# Fitting a nanobody to a MafI family immunity protein

The starting design was a nanobody of 125 residues, set against a MafI family immunity protein from Escherichia. Every structure and outcome described here is a computed prediction, untested by experiment.

Target sequence: MMTTATGIELKEFGENFHDRLSEDELNYALSYIDFGEEPLAFEILCDYICENDLVITKSEYEHLCSF

Starting nanobody: QVQLVESGGGVVQPGRSLRLSCAASGSISSIQIMGWYRQAPGKQRELVASILISTSATNYADSVKGRFTISRDNSKNTMYLQMNSLKPEDTAVYYCYANLFSLDDDGEVKAKIYWGQGTQVTVSS

Modelled complex:
């Protein structure tokens, strides 16, 4: 579950943020998935979303909470 | 709105311990991550420790691993940082923080970070 499906879903979720986070931020956070560090990738992505004061859709939030 | 109140800072000699507390109040049900950053004068703010609320997974800066422990009360409204074997380089203002996601009137979710006022930790002989 976590290793394959969660990593794929988290990467797809993160790809929706190219317009709202810098390439450097996004690449850094998502690179951890390639090393099997999905919890750290999730935490860094959340920190960036909050630090940048992003507004996300309810669907995005529900997806975030599913991880 | 969320209020974060730090306590427990002080002046101690090297090798001693301190425990910091961060009490959260207000609309805290949306908190996803809590933790501590620190900042010494003239330096960048750095993450010290964090905890994911959903999983209780913790993360620590390399410089504090094995010496500091982050924990949370079962009530989910107070976070602690136990700081053992303190060194002069740990001297900084320590800030607790919380990441939140809240639904607004338009059905959108706003992501926010809240900071405490900071508590000074000074380690000197």

Residues are numbered sequentially along each chain, without an antibody numbering scheme.

The nanobody leaned mostly on its third binding loop, CDR3. Its F101 sat in a hydrophobic patch formed by target I49, C50, I56, Y61 and L64, with binder V109, A111 and I113 covering parts of the same surface and E108 resting on target V55. Binder V109 and A111 also made backbone-to-backbone hydrogen bonds with target I56 and L54, respectively.

Next to that patch ran an acidic helical face. There, target E43 met binder I33 and hydrogen-bonded to binder S50, target D47 hydrogen-bonded to binder N99, and target E51 formed a salt bridge with R45 of the nanobody framework.

A script chose the substitutions, all in the binder, and each trial applied them to the best design so far, the incumbent.

## Trial 1: F101->L

The F101->L variant was predicted to bind about as tightly as the incumbent and was not kept. The binder took a different pose, in which leucine lay against target F42, C46 and L64 and its backbone hydrogen-bonded to target Y61. A smaller hydrophobic side chain could apparently find another seat here, with no net benefit.

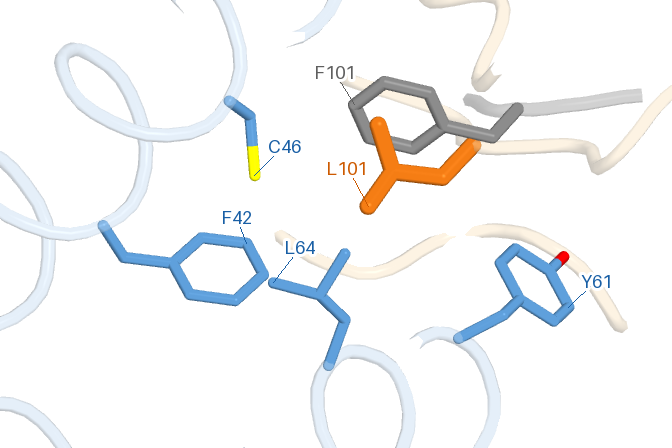
F101->L with target F42, C46, Y61 and L64, the old binder laid onto the new pose, showing the old side chain in gray, the new in orange and target residues in blue. Here and below, any dashes link polar atoms that lie close in one sampled model; only those that persist from model to model count as bonds in the text.

## Trial 2: L52->I/Y97->S/K110->R

Versus the incumbent, L52->I/Y97->S/K110->R was modelled as probably an equally good binder, so the starting design stayed. Serine lost the tyrosine's faint contact with target E43 and D47, while isoleucine just reached target F42 and arginine settled against target V55. These marginal changes may have been unimportant, or may have cancelled out.

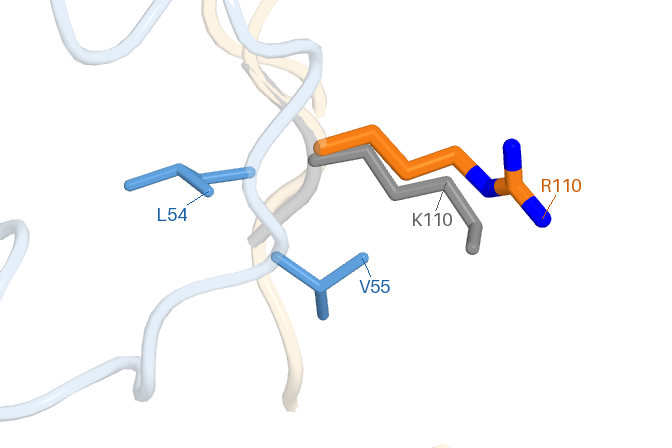
K110->R with target L54 and V55.

## Trial 3: V109->W/K110->H/A111->L

V109->W/K110->H/A111->L was flagged for a possible large loss of predicted affinity and was dropped. The variant could not be placed reliably on the target. Binder V109 and A111 had nestled against the hydrophobic patch while their backbones paired with a target loop. Bulkier side chains plausibly prevented that close approach, though no single substitution can be blamed.

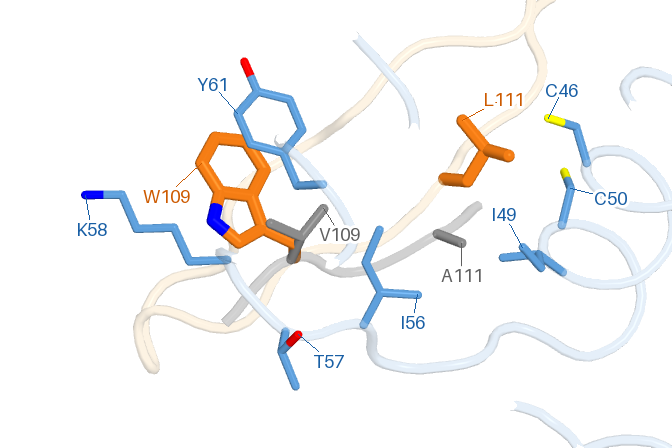
V109->W/A111->L with target C46, I49, C50, I56, T57, K58 and Y61.

## Trial 4: I33->V/S50->D/F101->S

The I33->V/S50->D/F101->S variant was predicted to bind far less tightly than the incumbent and was discarded. No dependable pose emerged, but the old contacts suggest possible causes. Serine removed the ring that had filled the hydrophobic patch, aspartate put a negative charge where the binder had hydrogen-bonded to acidic target E43, and valine shortened another neighbor of that glutamate.

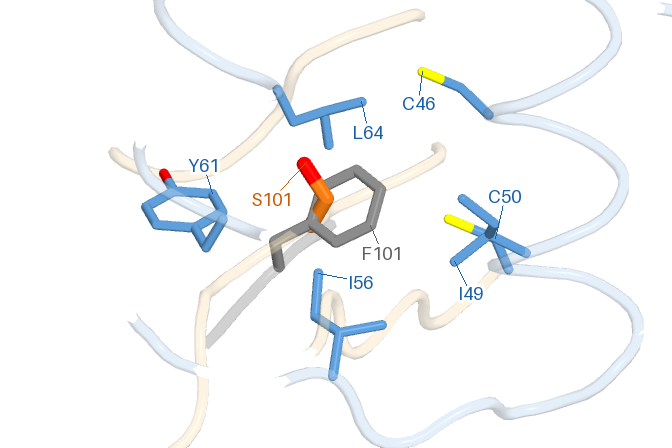
F101->S with target C46, I49, C50, I56, Y61 and L64, the variant laid onto the earlier design's pose.

## Trial 5: Y97->W

Against the incumbent, Y97->W was computed to be probably a much weaker binder, and it was set aside. Tyrosine had only grazed target E43 and D47, yet with tryptophan the binding pose became uncertain. Since serine had been tolerated in trial 2, the likely trouble was fitting a larger ring beside the acidic helix.

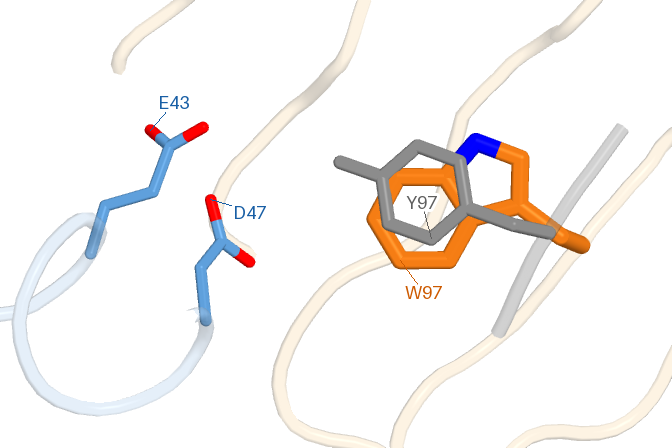
Y97->W with target E43 and D47.

## Trial 6: Q32->E/Y97->M/K110->R

For Q32->E/Y97->M/K110->R, the prediction was possibly no change in affinity, and the incumbent stood. Glutamate turned a glancing contact with target Y61 into a hydrogen bond, and arginine again lay against target V55. Flexible methionine brushed target E43 and D47 much as tyrosine had. Added contacts did not amount to a better design.

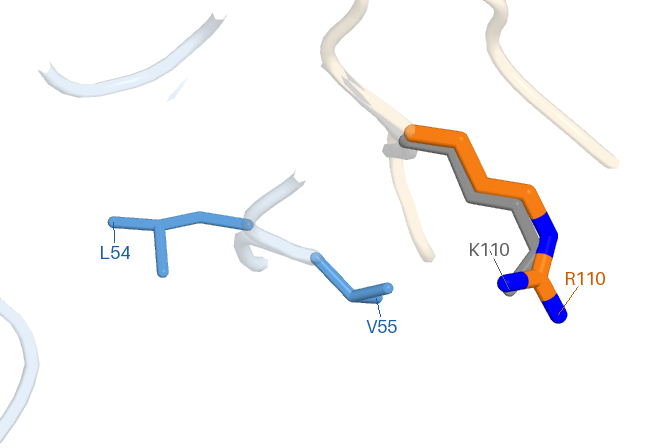
K110->R with target L54 and V55.

## Trial 7: N99->H

The N99->H variant was expected to bind far less tightly than the incumbent and was rejected. Asparagine had hydrogen-bonded to target D47 while resting on target C50, and histidine left the binder without a trustworthy placement. A compact amide seems to suit this boundary between acidic and hydrophobic surfaces better than a ring does.

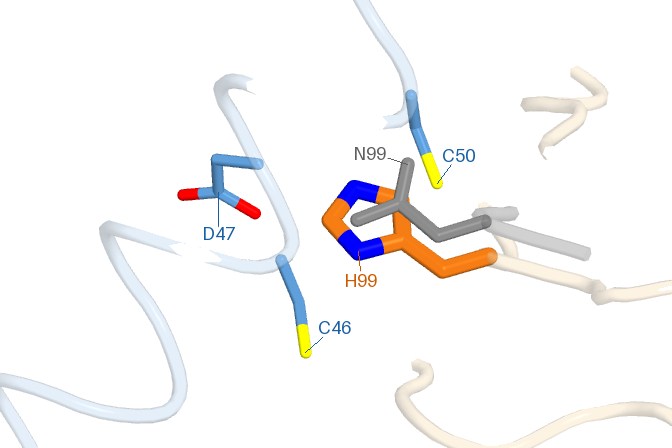
N99->H with target C46, D47 and C50.

## Trial 8: I33->T

Versus the incumbent, I33->T was predicted to be probably a much stronger binder, and it became the new incumbent. Threonine in CDR1 lay against target E43, as isoleucine had. Elsewhere, binder Q44 gained contact with target Y28, and binder L47 with target L40 and I44.

A smaller, polar side chain is plausibly a better neighbor for a carboxylate and may have let the nanobody settle differently. The local contact alone does not explain the size of the gain.

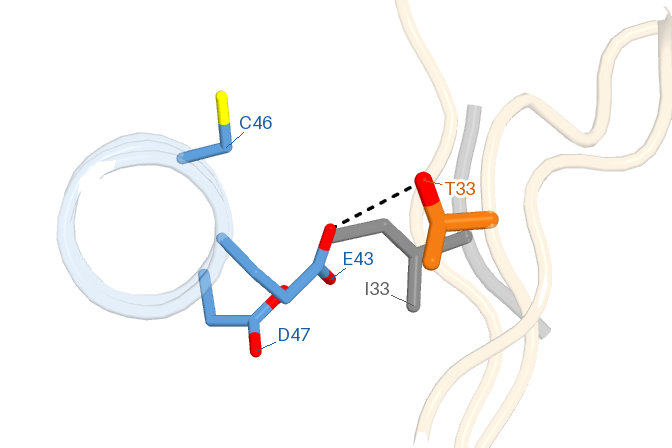
I33->T with target E43, C46 and D47.

## Trial 9: T55->S

T55->S registered as possibly neutral for predicted affinity and was not adopted. Neither threonine nor serine at this CDR2 position made a lasting contact with the target, so removing a methyl group presumably disturbed little.

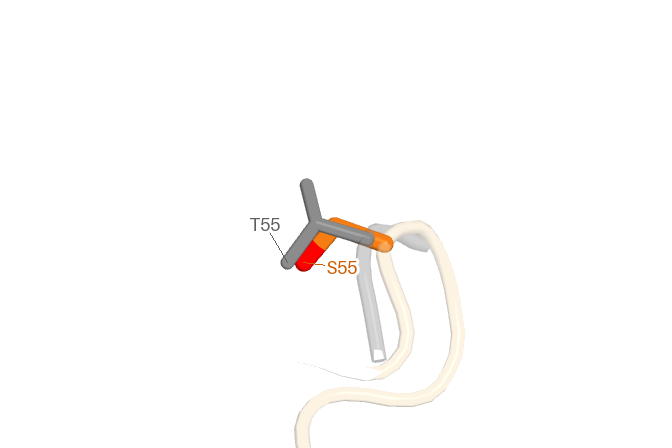
T55->S, with no target residue close enough to be drawn.

## Trial 10: A111->P

The A111->P variant was modelled as binding far less tightly than the incumbent and was dropped. It had no reliable pose. Alanine had fitted against target I49 and C50 and shared a backbone hydrogen bond with target L54. Proline lacks an amide hydrogen and restricts the backbone, and either property could have upset that pairing.

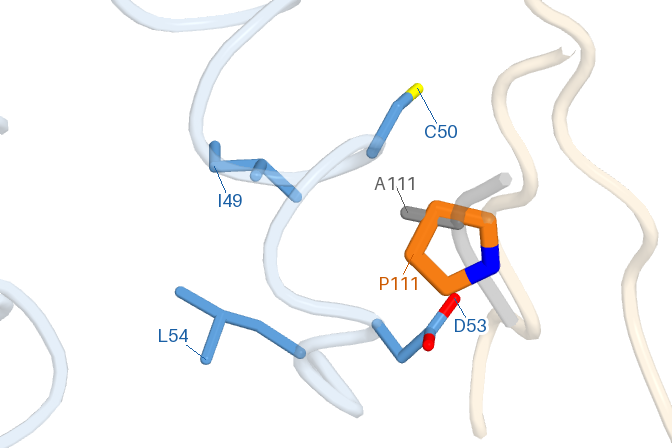
A111->P with target I49, C50, D53 and L54.

## Trial 11: T55->S/N99->H/I113->K

Compared with the incumbent, T55->S/N99->H/I113->K was predicted to be probably much weaker and was not kept. In the incumbent, binder N99 hydrogen-bonded to target E43 and D47, and binder I113 lay across target D47, C50 and E51. The variant could not be positioned with confidence. Histidine was the main suspect, given trial 7, which left the lysine's effect unknown.

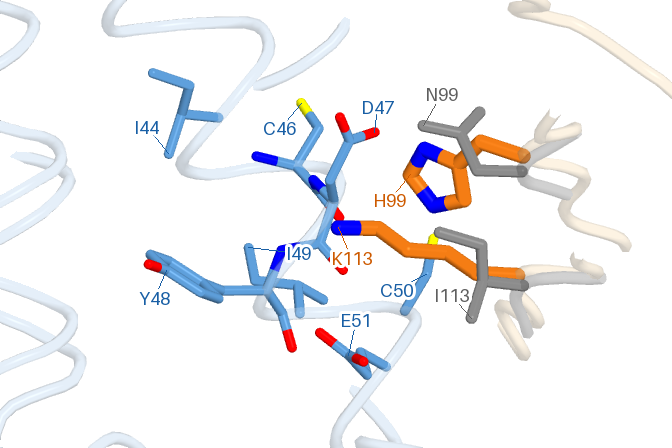
N99->H/I113->K with target I44, C46, D47, Y48, I49, C50 and E51, the variant laid onto the earlier design's pose.

## Trial 12: Y97->N

Y97->N was flagged for a possible loss of predicted affinity, and the incumbent held. By now the tyrosine was hydrogen-bonding to target E43 and D47, whereas asparagine reached only D47. Binder N99 also lost its bond to target E43, although binder G107 gained a backbone pairing with target K58.

Serine had been tolerated in trial 2, but alongside other substitutions and when the tyrosine was hardly engaged. Reach at this position may have mattered more after I33->T.

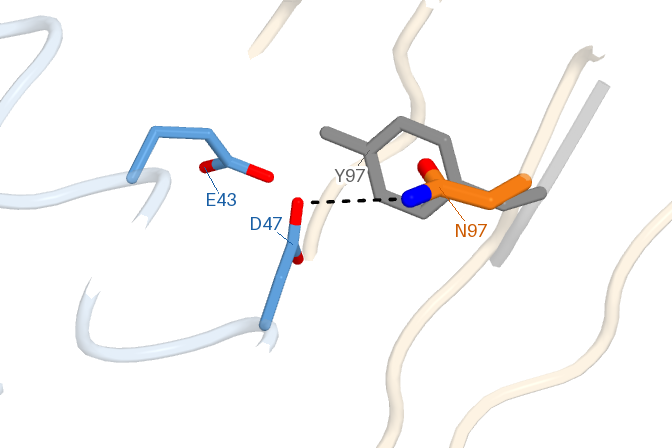
Y97->N with target E43 and D47.

## Trial 13: L52->I/N99->H/A111->P

The L52->I/N99->H/A111->P variant was computed to bind far less tightly than the incumbent and was discarded. Its placement was unresolved. Binder L52 had no stable contact to lose, but the other substitutions altered residues bonded to the acidic helix and to target L54. Each had been damaging alone, so either could account for the result.

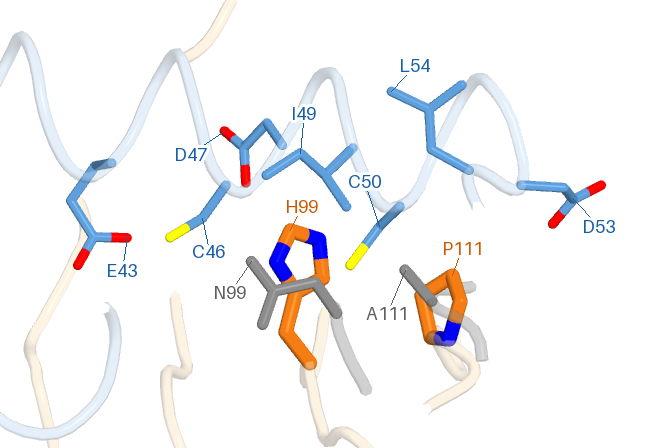
N99->H/A111->P with target E43, C46, D47, I49, C50, D53 and L54.

## Trial 14: Y97->W/F101->L/E108->P

Versus the incumbent, Y97->W/F101->L/E108->P was modelled as probably a far weaker binder and went no further. No convincing pose was found. The old residues had met the acidic helix, the hydrophobic patch and target V55, respectively. Tryptophan had been harmful alone and leucine neutral, which points toward tryptophan without clearing leucine or proline in this setting.

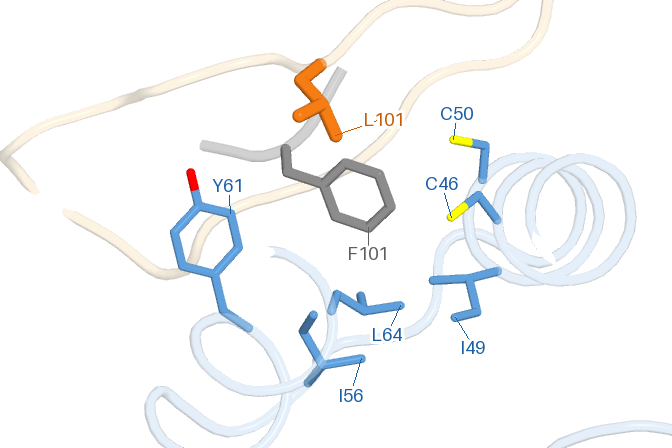
F101->L with target C46, I49, C50, I56, Y61 and L64.

## Trial 15: N99->H

N99->H, now on the incumbent carrying I33->T, signalled a possible large drop in predicted affinity and was again rejected. This time there was a pose to inspect. Histidine kept the hydrogen bond to target D47 and touched target C46 and C50, but the bond to target E43 disappeared, as did binder T33's contact with that glutamate. The ring apparently disrupted the arrangement around target E43.

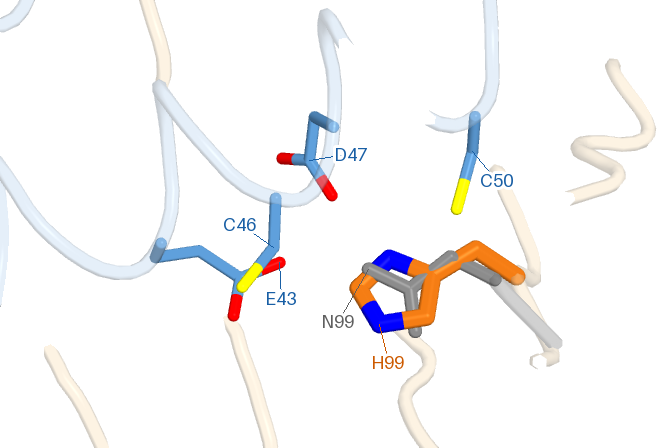
N99->H with target E43, C46, D47 and C50.

## Trial 16: L100->V

The L100->V variant was predicted to bind about as tightly as the incumbent, which stayed in place. Both side chains only skimmed target C50, and binder L47 lost contact with target L40 at no evident cost. Despite lying between binder N99 and F101, this side chain seemed to contribute little.

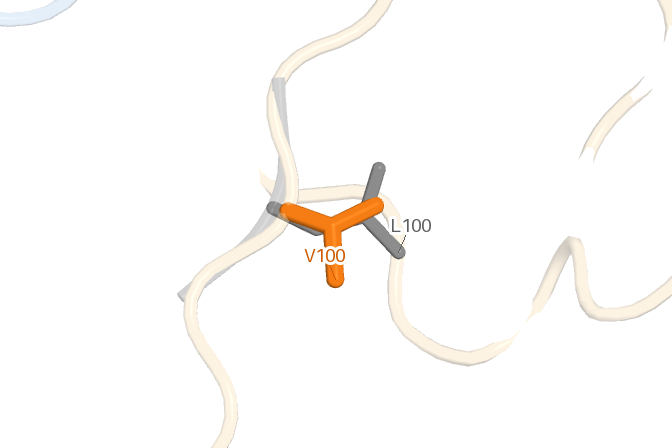
L100->V, with no target residue close enough to be drawn.

## Trial 17: F101->V

Against the incumbent, F101->V was computed to be probably a much weaker binder and was dropped. Phenylalanine had spanned target I49, C50, I56, Y61 and L64, while valine gave no credible pose. Together with the tolerated leucine of trial 1, this suggests that the patch needs reach as well as hydrophobicity.

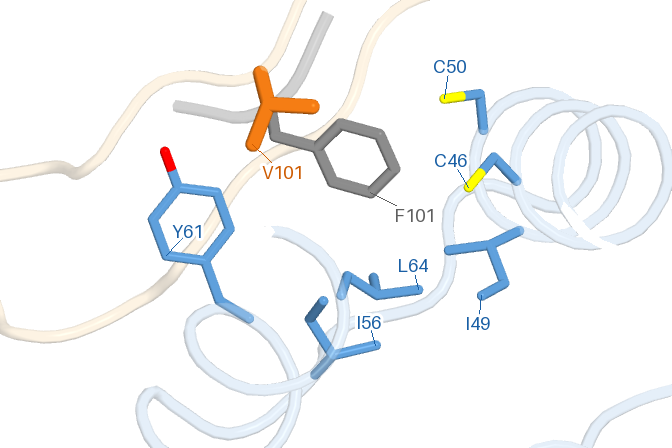
F101->V with target C46, I49, C50, I56, Y61 and L64.

## Trial 18: Q32->I/T55->S/I113->K

Q32->I/T55->S/I113->K was flagged for a possible gain in predicted affinity and became the incumbent. Binder I32 traded glutamine's hydrogen bond to target Y61 for hydrophobic contact with target F42 and L64, and binder S55 just brushed target F67. Lysine kept the contacts with target D47, C50 and E51 while adding salt bridges to D47 and E51.

Elsewhere, binder T33 gained contact with target F42 and C46, and binder S50 hydrogen-bonded to target E43. In the framework, Y37 stopped packing against target D47, Q44 left target Y28, and R45 lost its salt bridge to target E51.

Isoleucine and lysine both matched the chemistry they faced, and T55->S had been neutral alone. They are the likelier contributors, but neither was tested separately.

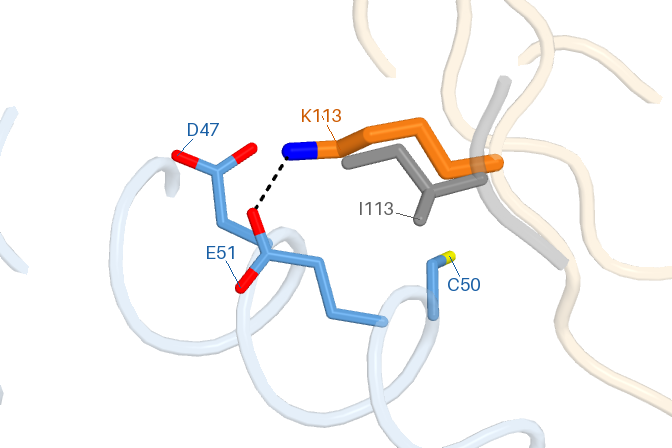
I113->K with target D47, C50 and E51.

## The final design

The best design overall carried Q32->I/I33->T/T55->S/I113->K. It was predicted to bind far better than the starting nanobody, with a confidently modelled interface.

Final sequence: QVQLVESGGGVVQPGRSLRLSCAASGSISSIITMGWYRQAPGKQRELVASILISSSATNYADSVKGRFTISRDNSKNTMYLQMNSLKPEDTAVYYCYANLFSLDDDGEVKAKKYWGQGTQVTVSS

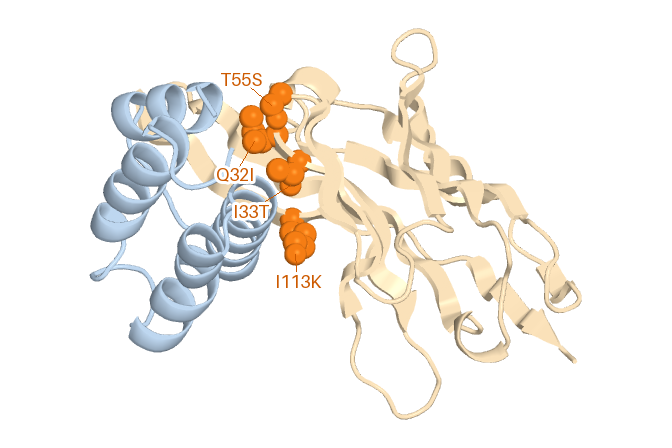
The whole final complex, with the target in pale blue, the binder in pale orange and the side chains that differ from the start as orange spheres.

## What this target wants from a binder

The predictions favor a large hydrophobic side chain at binder position 101, covering the patch around target I49, C50, I56, Y61 and L64. Isoleucine at binder position 32 may usefully extend that cover toward target F42. Alongside, they favor keeping compact V109 and A111, whose backbones pair with target I56 and L54.

On the acidic face, they favor small polar binder residues, notably T33 and N99, joined by S50 and the longer Y97 in hydrogen bonds around target E43 and D47. Lysine at binder position 113 appears well suited to target D47 and E51. Conservative changes at binder positions 55, 100 and 110 seemed to matter little.

The binder substitutions to avoid, by these predictions, are tryptophan at 97, histidine at 99, valine at 101 and proline at 111, and less severely asparagine at 97. Bulk at 109 and 111, serine at 101 and a negative charge at 50 are also suspect, though they were seen only in combinations.